The target is a DUF4286 domain-containing protein from an unclassified member of the Xanthomonadaceae, and the sequence used may be a single domain of it. The site lies mainly along one of its helices, and the binder is a 91-residue helical minibinder. Every structure and binding effect described here is a computer prediction, not a measurement.

Target sequence: MVFYEVNLRIDADIATEYRLWLAEHIQEMLSVPGFVDAEVLEVIDPAAPADRVQLSVRYRVHGMAALQDYFEHRAAKMREAGMARFGGRFQAERRILQSTPLT

Starting binder: NLAYRRKRRRIRRRLEAIFDFAFNAAAQEARSAEDLDEALDRIYELALRFYRGKPSLTPEELEIYEEVLAELMPELRARARRLAREGAVFR

Co-folded model of the target and the binder:
């Protein structure tokens, strides 16, 4: 099990529309083979600048093979959808995480 | 029927979360109770335009979104009235 984390910084004046769009976008992502579920987290500390909203979307993915398949065949289209609608009014930073058994 | 009820509950939960965010943002910027009511009108219209303009929605799905929006807006307006009665700070 791996986690695909998308960290978003969104202009505050489009944040409501972005949240409407993001909810639908996540449903599309969850139809991708190997994507199990998603959690959306709002960053509350440190606080976002007044003109920004910061969200973290964490997808649970079955394994790296499924995530690599997504990157090769689907990711460009999915990323283009957000860029086409919102342009430079958001930034995304992505990480791939794996559970480590320290607990 | 079970699938319908599950879908409707999921849609309502998502819209509740989005509107909680939108309400709080509008309340922080509002200069008066009337200003907040106008902001709620704009939030409702934004959501309607978004879903009506989404080509992938079936007529059934669109109906669910519109019904849930119609249910939530009175709840948000009641929340605004409570805020005004409690002497909430407006900008």
């Amino acid at each position: 099990m791996v986690f695909y984390e998308v960290n978003l910084r969104i202009d505050a004046d489009i944040a409501t529309e972005y949240r409407l769009w993001l909810a639908e976008h996540i449903q599309e992502m969850l139809s991708v083979p190997g994507f199990v579920d998603a959690e959306v987290l709002e960053v509350i500390d440190p606080a976002a600048p007044a003109d920004r909203v910061q969200l973290s979307v964490r997808y649970r993915v079955h394994g790296m093979a499924a995530l690599q398949d997504y990157f090769e065949h689907r990711a460009a289209k999915m990323r283009e959808a957000g860029m086409a609608r919102f342009g430079g009014r958001f930034q995304a930073e992505r990480r791939i995480l794996q559970s480590t058994p320290l607990t | 029927n079970l699938a319908y009820r599950r879908k409707r509950r999921r849609i309502r939960r998502r819209l509740e979360a989005i509107f909680d965010f939108a309400f709080n943002a509008a309340a922080q910027e509002a200069r008066s109770a009337e200003d907040l009511d106008e902001a709620l009108d704009r939030i409702y219209e934004l959501a309607l335009r978004f879903y009506r303009g989404k080509p992938s929605l079936t007529p059934e799905e669109l109906e669910i979104y519109e019904e849930v929006l119609a249910e939530l807006m009175p709840e948000l307006r009641a929340r605004a009235r409570r805020l005004a009665r409690e002497g909430a700070v407006f900008r």

On the target, L20 and W21 offer a nonpolar patch, bordered by T16, E17, R19, E24 and R85. Below, target residues are always identified as such, and all others belong to the binder. Each step applies several substitutions to the baseline, the best design so far, which at first is the starting binder.

The first step makes A22->T, Y51->L and K54->H, at residues that rest against the target's T16, L20 and E24 respectively. Does this give better predicted affinity than the baseline has? No, far poorer. The variant has no reliable pose, so contacts cannot explain the loss, though histidine is shorter than lysine and mostly uncharged, and may suit an acidic neighbor less well.

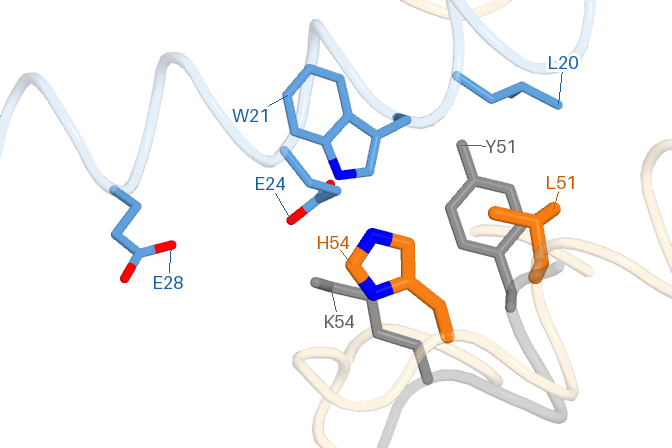
K54->H and Y51->L near the target's L20, W21, E24 and E28, with old side chains in gray, new ones in orange and target residues in blue. These views use one predicted model apiece and draw its polar contacts as dashes; a bond that most other predictions lack is treated as absent in the text.

L15 grazes target L20, F21 lies against target A15, R19 and V53, F50 covers target L20, W21, E24 and R85, and Y65 hydrogen-bonds to target E24. What do L15->I, F21->E, F50->N and Y65->I do to predicted affinity? They reduce it sharply, leaving no dependable model of the complex. Trading two well-packed aromatic rings for polar groups is a plausible cause.

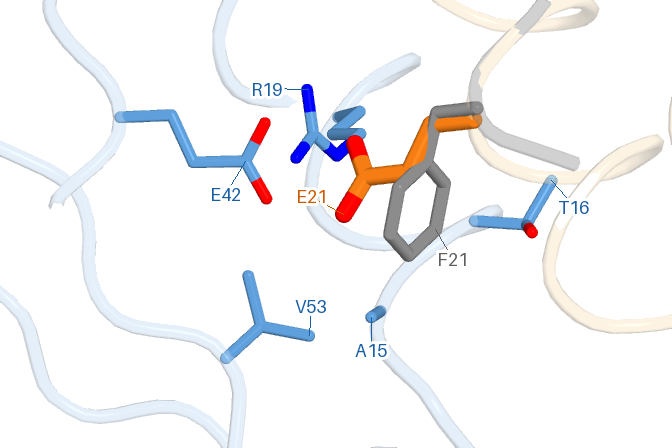
F21->E laid onto the baseline's pose, with the target's A15, T16, R19, E42 and V53.

Another step combines F50->Y, on the nonpolar patch, with K54->L, beside target E24, and L69->M, which has no lasting contact. Does modelled binding weaken or strengthen? It weakens greatly. Y50 keeps target L20, W21 and R85 but loses target E24. L54 still touches that glutamate without offering it a charge, and R14 now forms a salt bridge to it. The missing lysine or the added hydroxyl may cost more than this bridge repays.

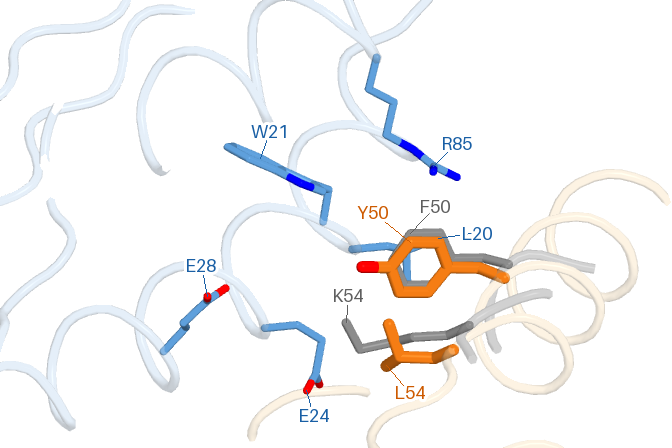
F50->Y and K54->L with the target's L20, W21, E24, E28 and R85.

L46 sits against the target's T16, E17 and L20, A47 brushes target L20, and K54 meets target E24. Do L46->V, A47->H and K54->M improve on the baseline's predicted affinity? No, it is much poorer, and no trustworthy pose emerges. Valine may reach too little, histidine may crowd the interface, and methionine removes a positive charge, but these possibilities cannot be separated.

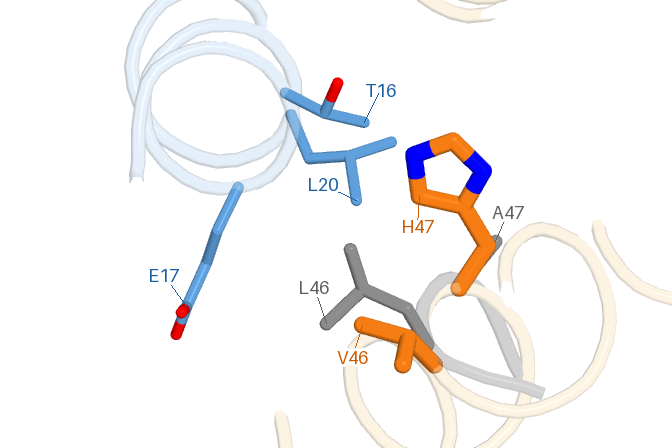
L46->V and A47->H laid onto the baseline's pose, with the target's T16, E17 and L20.

I18 leans on target R19 and L20, while A25, R81 and A84 make no regular contact. How do I18->V, A25->G, R81->K and A84->I affect computed affinity? They lower it greatly. The binder shifts, bringing V18 onto target A23, F19 onto target L20 and R14 into a salt bridge with target E24. F21 trades target A15 and V53 for target L22, and A22 leaves target T16. This exchange does not clearly explain the loss, though G25, which only skims target R19, could loosen the first helix.

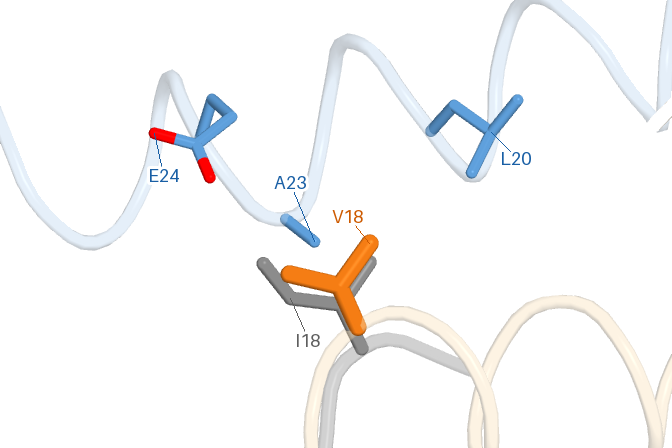
I18->V with the target's L20, A23 and E24, the old binder laid onto the new pose.

The next step pairs I18->V with R42->E, A47->G and F50->M. In the baseline, I18 touches target R19 and L20, R42 has no steady partner, A47 grazes target L20, and F50 spans the nonpolar patch. Is binding predicted to weaken or strengthen? It strengthens, and this variant becomes the baseline. The pose shifts much as before, with V18 on target A23 and E24, F21 on target A23, F19 on target L20 and R14 bridging to target E24. E42 reaches target T16, G47 stays at the edge of target L20, and M50 holds target L20, W21 and E24. Flexible methionine may suit the new angle better than a rigid ring. Since I18->V appears in both a loss and a gain, its companions evidently matter.

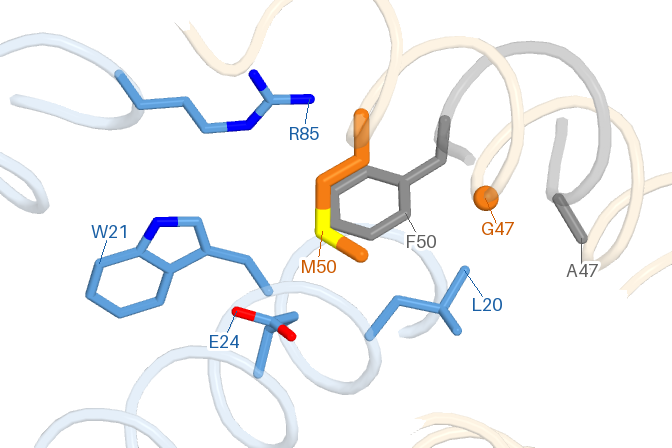
F50->M and A47->G with the target's L20, W21, E24 and R85.

In this baseline, I43 and M50 both touch target L20, Y51 hydrogen-bonds to target E24, and K54 forms salt bridges with target E24 and E28. Do I43->W, M50->I, Y51->R and K54->S yield better predicted affinity? No, far poorer, with no credible pose. Bulky tryptophan and branched isoleucine may fit badly around the target's leucine, and serine cannot replace the lysine's bridges.

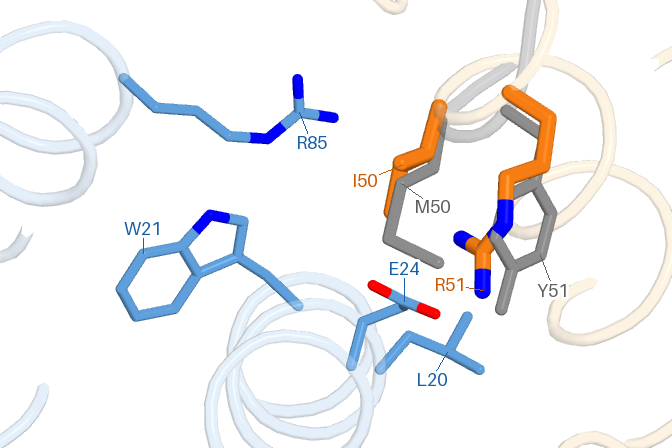
M50->I and Y51->R laid onto the baseline's pose, with the target's L20, W21, E24 and R85.

Q28 only brushes target E42, and R49 and G53 have no stable partners. What do Q28->R, R49->K and G53->E do to expected affinity? They raise it, and all three are carried into a new baseline. Each makes a salt bridge: R28 with target E42, K49 with target E17, and E53 with target R85. V18 also gains target L20. These pairings around the rim seem to outweigh the like charges that come with them, R28 near target R19 and K49 near target R85. Replacing glycine may also steady the second helix.

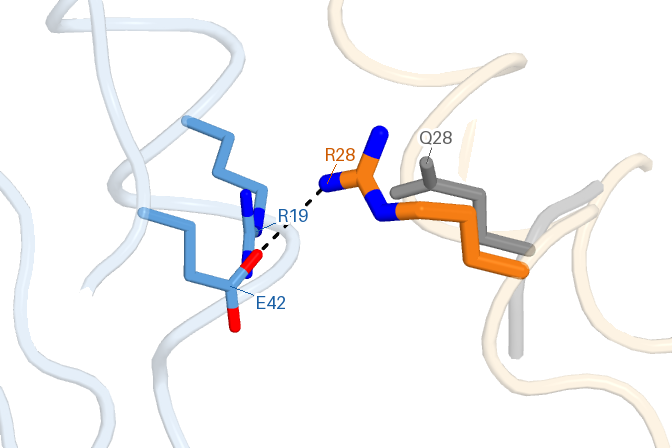
Q28->R with the target's R19 and E42.

The binder's E42 rests on target T16, I43 lightly touches target T16 and L20, and E53 pairs with target R85. Do E42->Y, I43->V and E53->Q weaken or strengthen modelled binding? They weaken it. Y42 keeps target T16 and V43 settles on target L20, but neutral Q53 hardly meets target R85. K49 also loses its bridge to target E17, and V18 its contact with target L20. The lost charge pairs are a likely contributor.

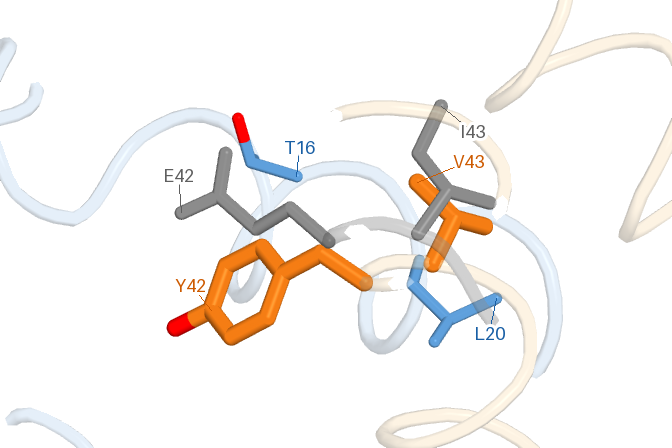
I43->V and E42->Y with the target's T16 and L20.

R14 lies along target E24 and Q27 and bridges to the former, F19 touches target L20, and the binder's E42 touches target T16. Do R14->K, F19->H and E42->D bring better predicted affinity? No, it is poorer. K14 and H19 keep the same partners, but the shorter D42 no longer holds target T16, and K49 loses target E17. Keeping a charge evidently does not guarantee the same reach, and histidine may also cover a leucine less well than phenylalanine does.

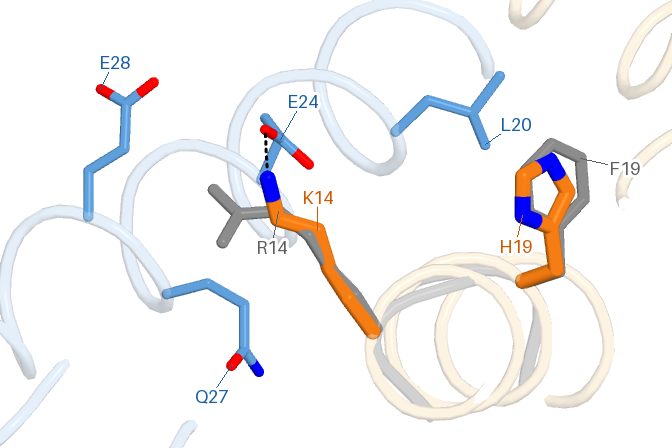
R14->K and F19->H with the target's L20, E24, Q27 and E28.

Consider R14->G, L46->I and K49->I, where R14 bridges to target E24, L46 lies against target T16 and E17, and K49 bridges to target E17. What happens to computed affinity? It falls. G14 has only a backbone hydrogen bond to target Q27, and I49 has no steady contact. I46 keeps its partners and adds target L20, which apparently cannot offset two lost salt bridges and a glycine within a helix.

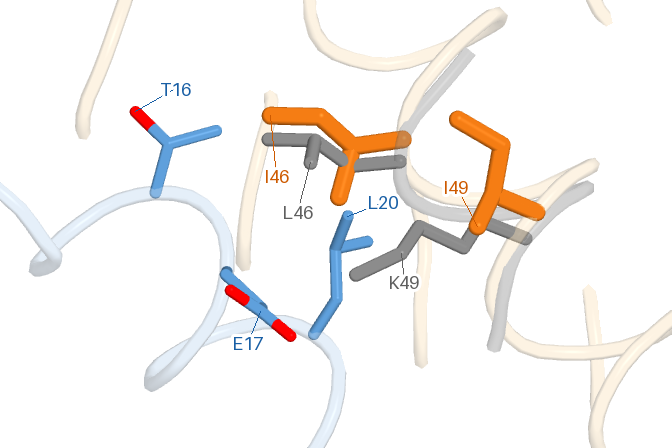
L46->I and K49->I with the target's T16, E17 and L20.

R14 and K54 both pair with target E24, and L46 covers target T16 and E17. Do R14->A, L46->K and K54->I weaken or strengthen predicted binding? They weaken it severely. K46 gains a bridge to target E17 but gives up target T16, A14 merely grazes target A23, and I54 touches target E24 with no charge to offer. The pose shifts, and V18 and F19 lose packing contacts. Removing both positive partners of target E24 at once may unseat the binder.

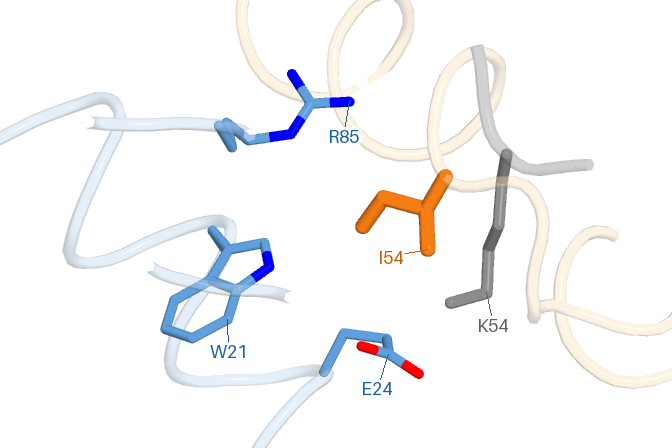
K54->I with the target's W21, E24 and R85.

The following step makes R14->N, F19->L, E42->Y and M50->R. The old residues meet, in turn, target E24 and Q27, target L20, target T16, and the nonpolar patch. Does predicted affinity beat the baseline's? No, it is far poorer, and the binder cannot be placed with confidence. Putting a charged arginine against target L20 and W21 is one suspect among the four changes.

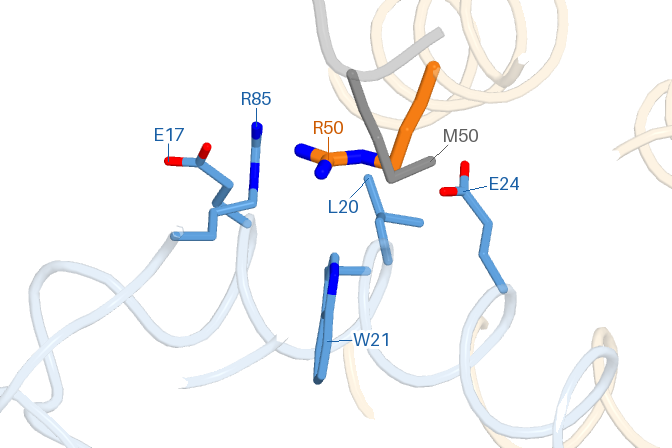
M50->R laid onto the site with the target's E17, L20, W21, E24 and R85.

R14 has its salt bridge to target E24 and its contact with target Q27, whereas E67 and L69 have no regular partners. What do R14->E, E67->D and L69->I do to modelled affinity? They leave it about the same, and the baseline stays. E14 touches target Q27 and makes a backbone hydrogen bond to it, but sits near the like charge of target E24. F19 loses target L20, K49 its bridge to target E17, and Y51 its hydrogen bond to target E24. The contacts do not explain this tolerance, which suggests that neither R14's bridge nor K49's is indispensable.

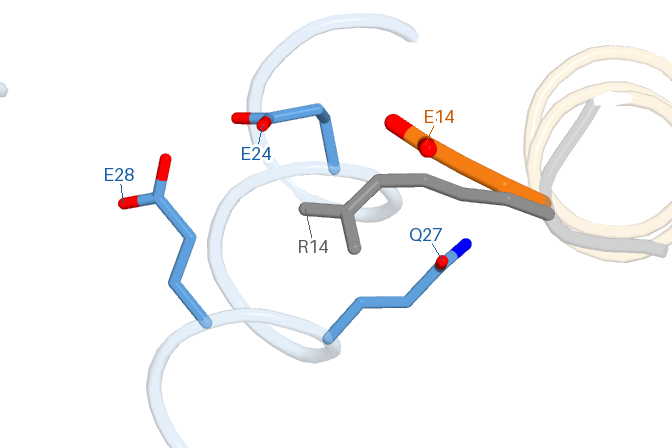
R14->E with the target's E24, Q27 and E28.

V18 nestles among target L20, A23 and E24, F21 lies across target R19, L22, A23 and V40, and K49 pairs with target E17. Do V18->L, F21->E and K49->R weaken or strengthen expected binding? They weaken it greatly, and no reliable pose remains. Both variants carrying F21->E fare this way, consistent with a need for the ring, although the larger leucine could also crowd position 18.

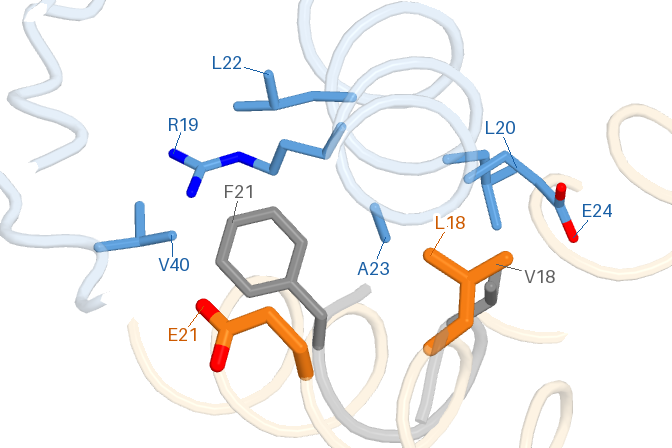
V18->L and F21->E laid onto the baseline's pose, with the target's R19, L20, L22, A23, E24 and V40.

A17 just reaches target Q27, while E45 and Y65 have no steady contact in this baseline. Do A17->V, E45->R and Y65->H give better predicted affinity? Yes, and the variant becomes the baseline. V17 packs against target Q27, plausibly filling space that alanine leaves open. R45 and H65 make no lasting contact but could act through overall charge or the binder's fold, so valine cannot take sole credit.

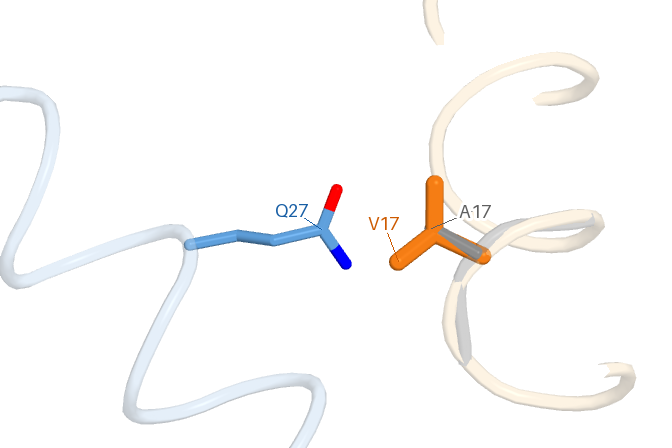
A17->V with the target's Q27.

That variant is the best overall, with a confidently modelled interface and far better predicted binding than the start. It carries A17->V, I18->V, Q28->R, R42->E, E45->R, A47->G, R49->K, F50->M, G53->E and Y65->H.

Final binder: NLAYRRKRRRIRRRLEVVFDFAFNAAAREARSAEDLDEALDEIYRLGLKMYREKPSLTPEELEIHEEVLAELMPELRARARRLAREGAVFR

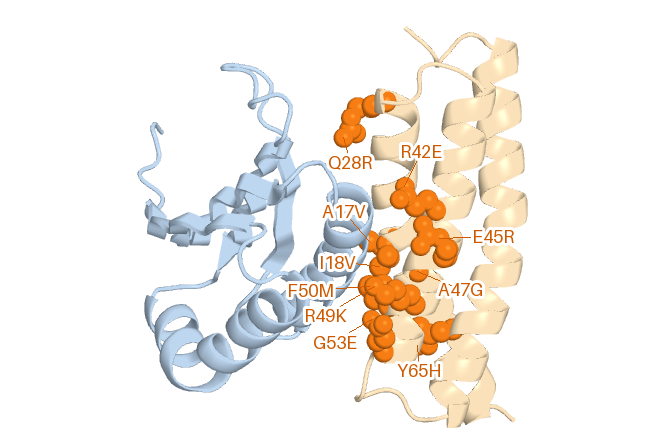
The final complex, with the target in pale blue, the binder in pale orange and side chains that differ from the start as orange spheres.

The predictions favor a nonpolar center ringed by matched charges, though no substitution is tested alone. Compact V18, aromatic F19, small A22 and flexible M50 surround target L20, with M50 also reaching target W21. F21 supplies a ring for target R19, A23 and V40, V17 adds modest bulk at target Q27, and L46 and the binder's E42 cover target T16.

At the rim, the favored partners for target E24 are positively charged K54, hydrogen-bonding Y51 and, less strictly, R14. Target E17 and E42 pair with positive K49 and R28, and target R85 and R19 with negative E53 and E29. The predictions argue against replacing K54, since every variant that does so fares far worse, and against charged or small polar side chains at positions 21 and 50. They also advise caution over adding bulk beside target L20 or giving up several salt bridges at once.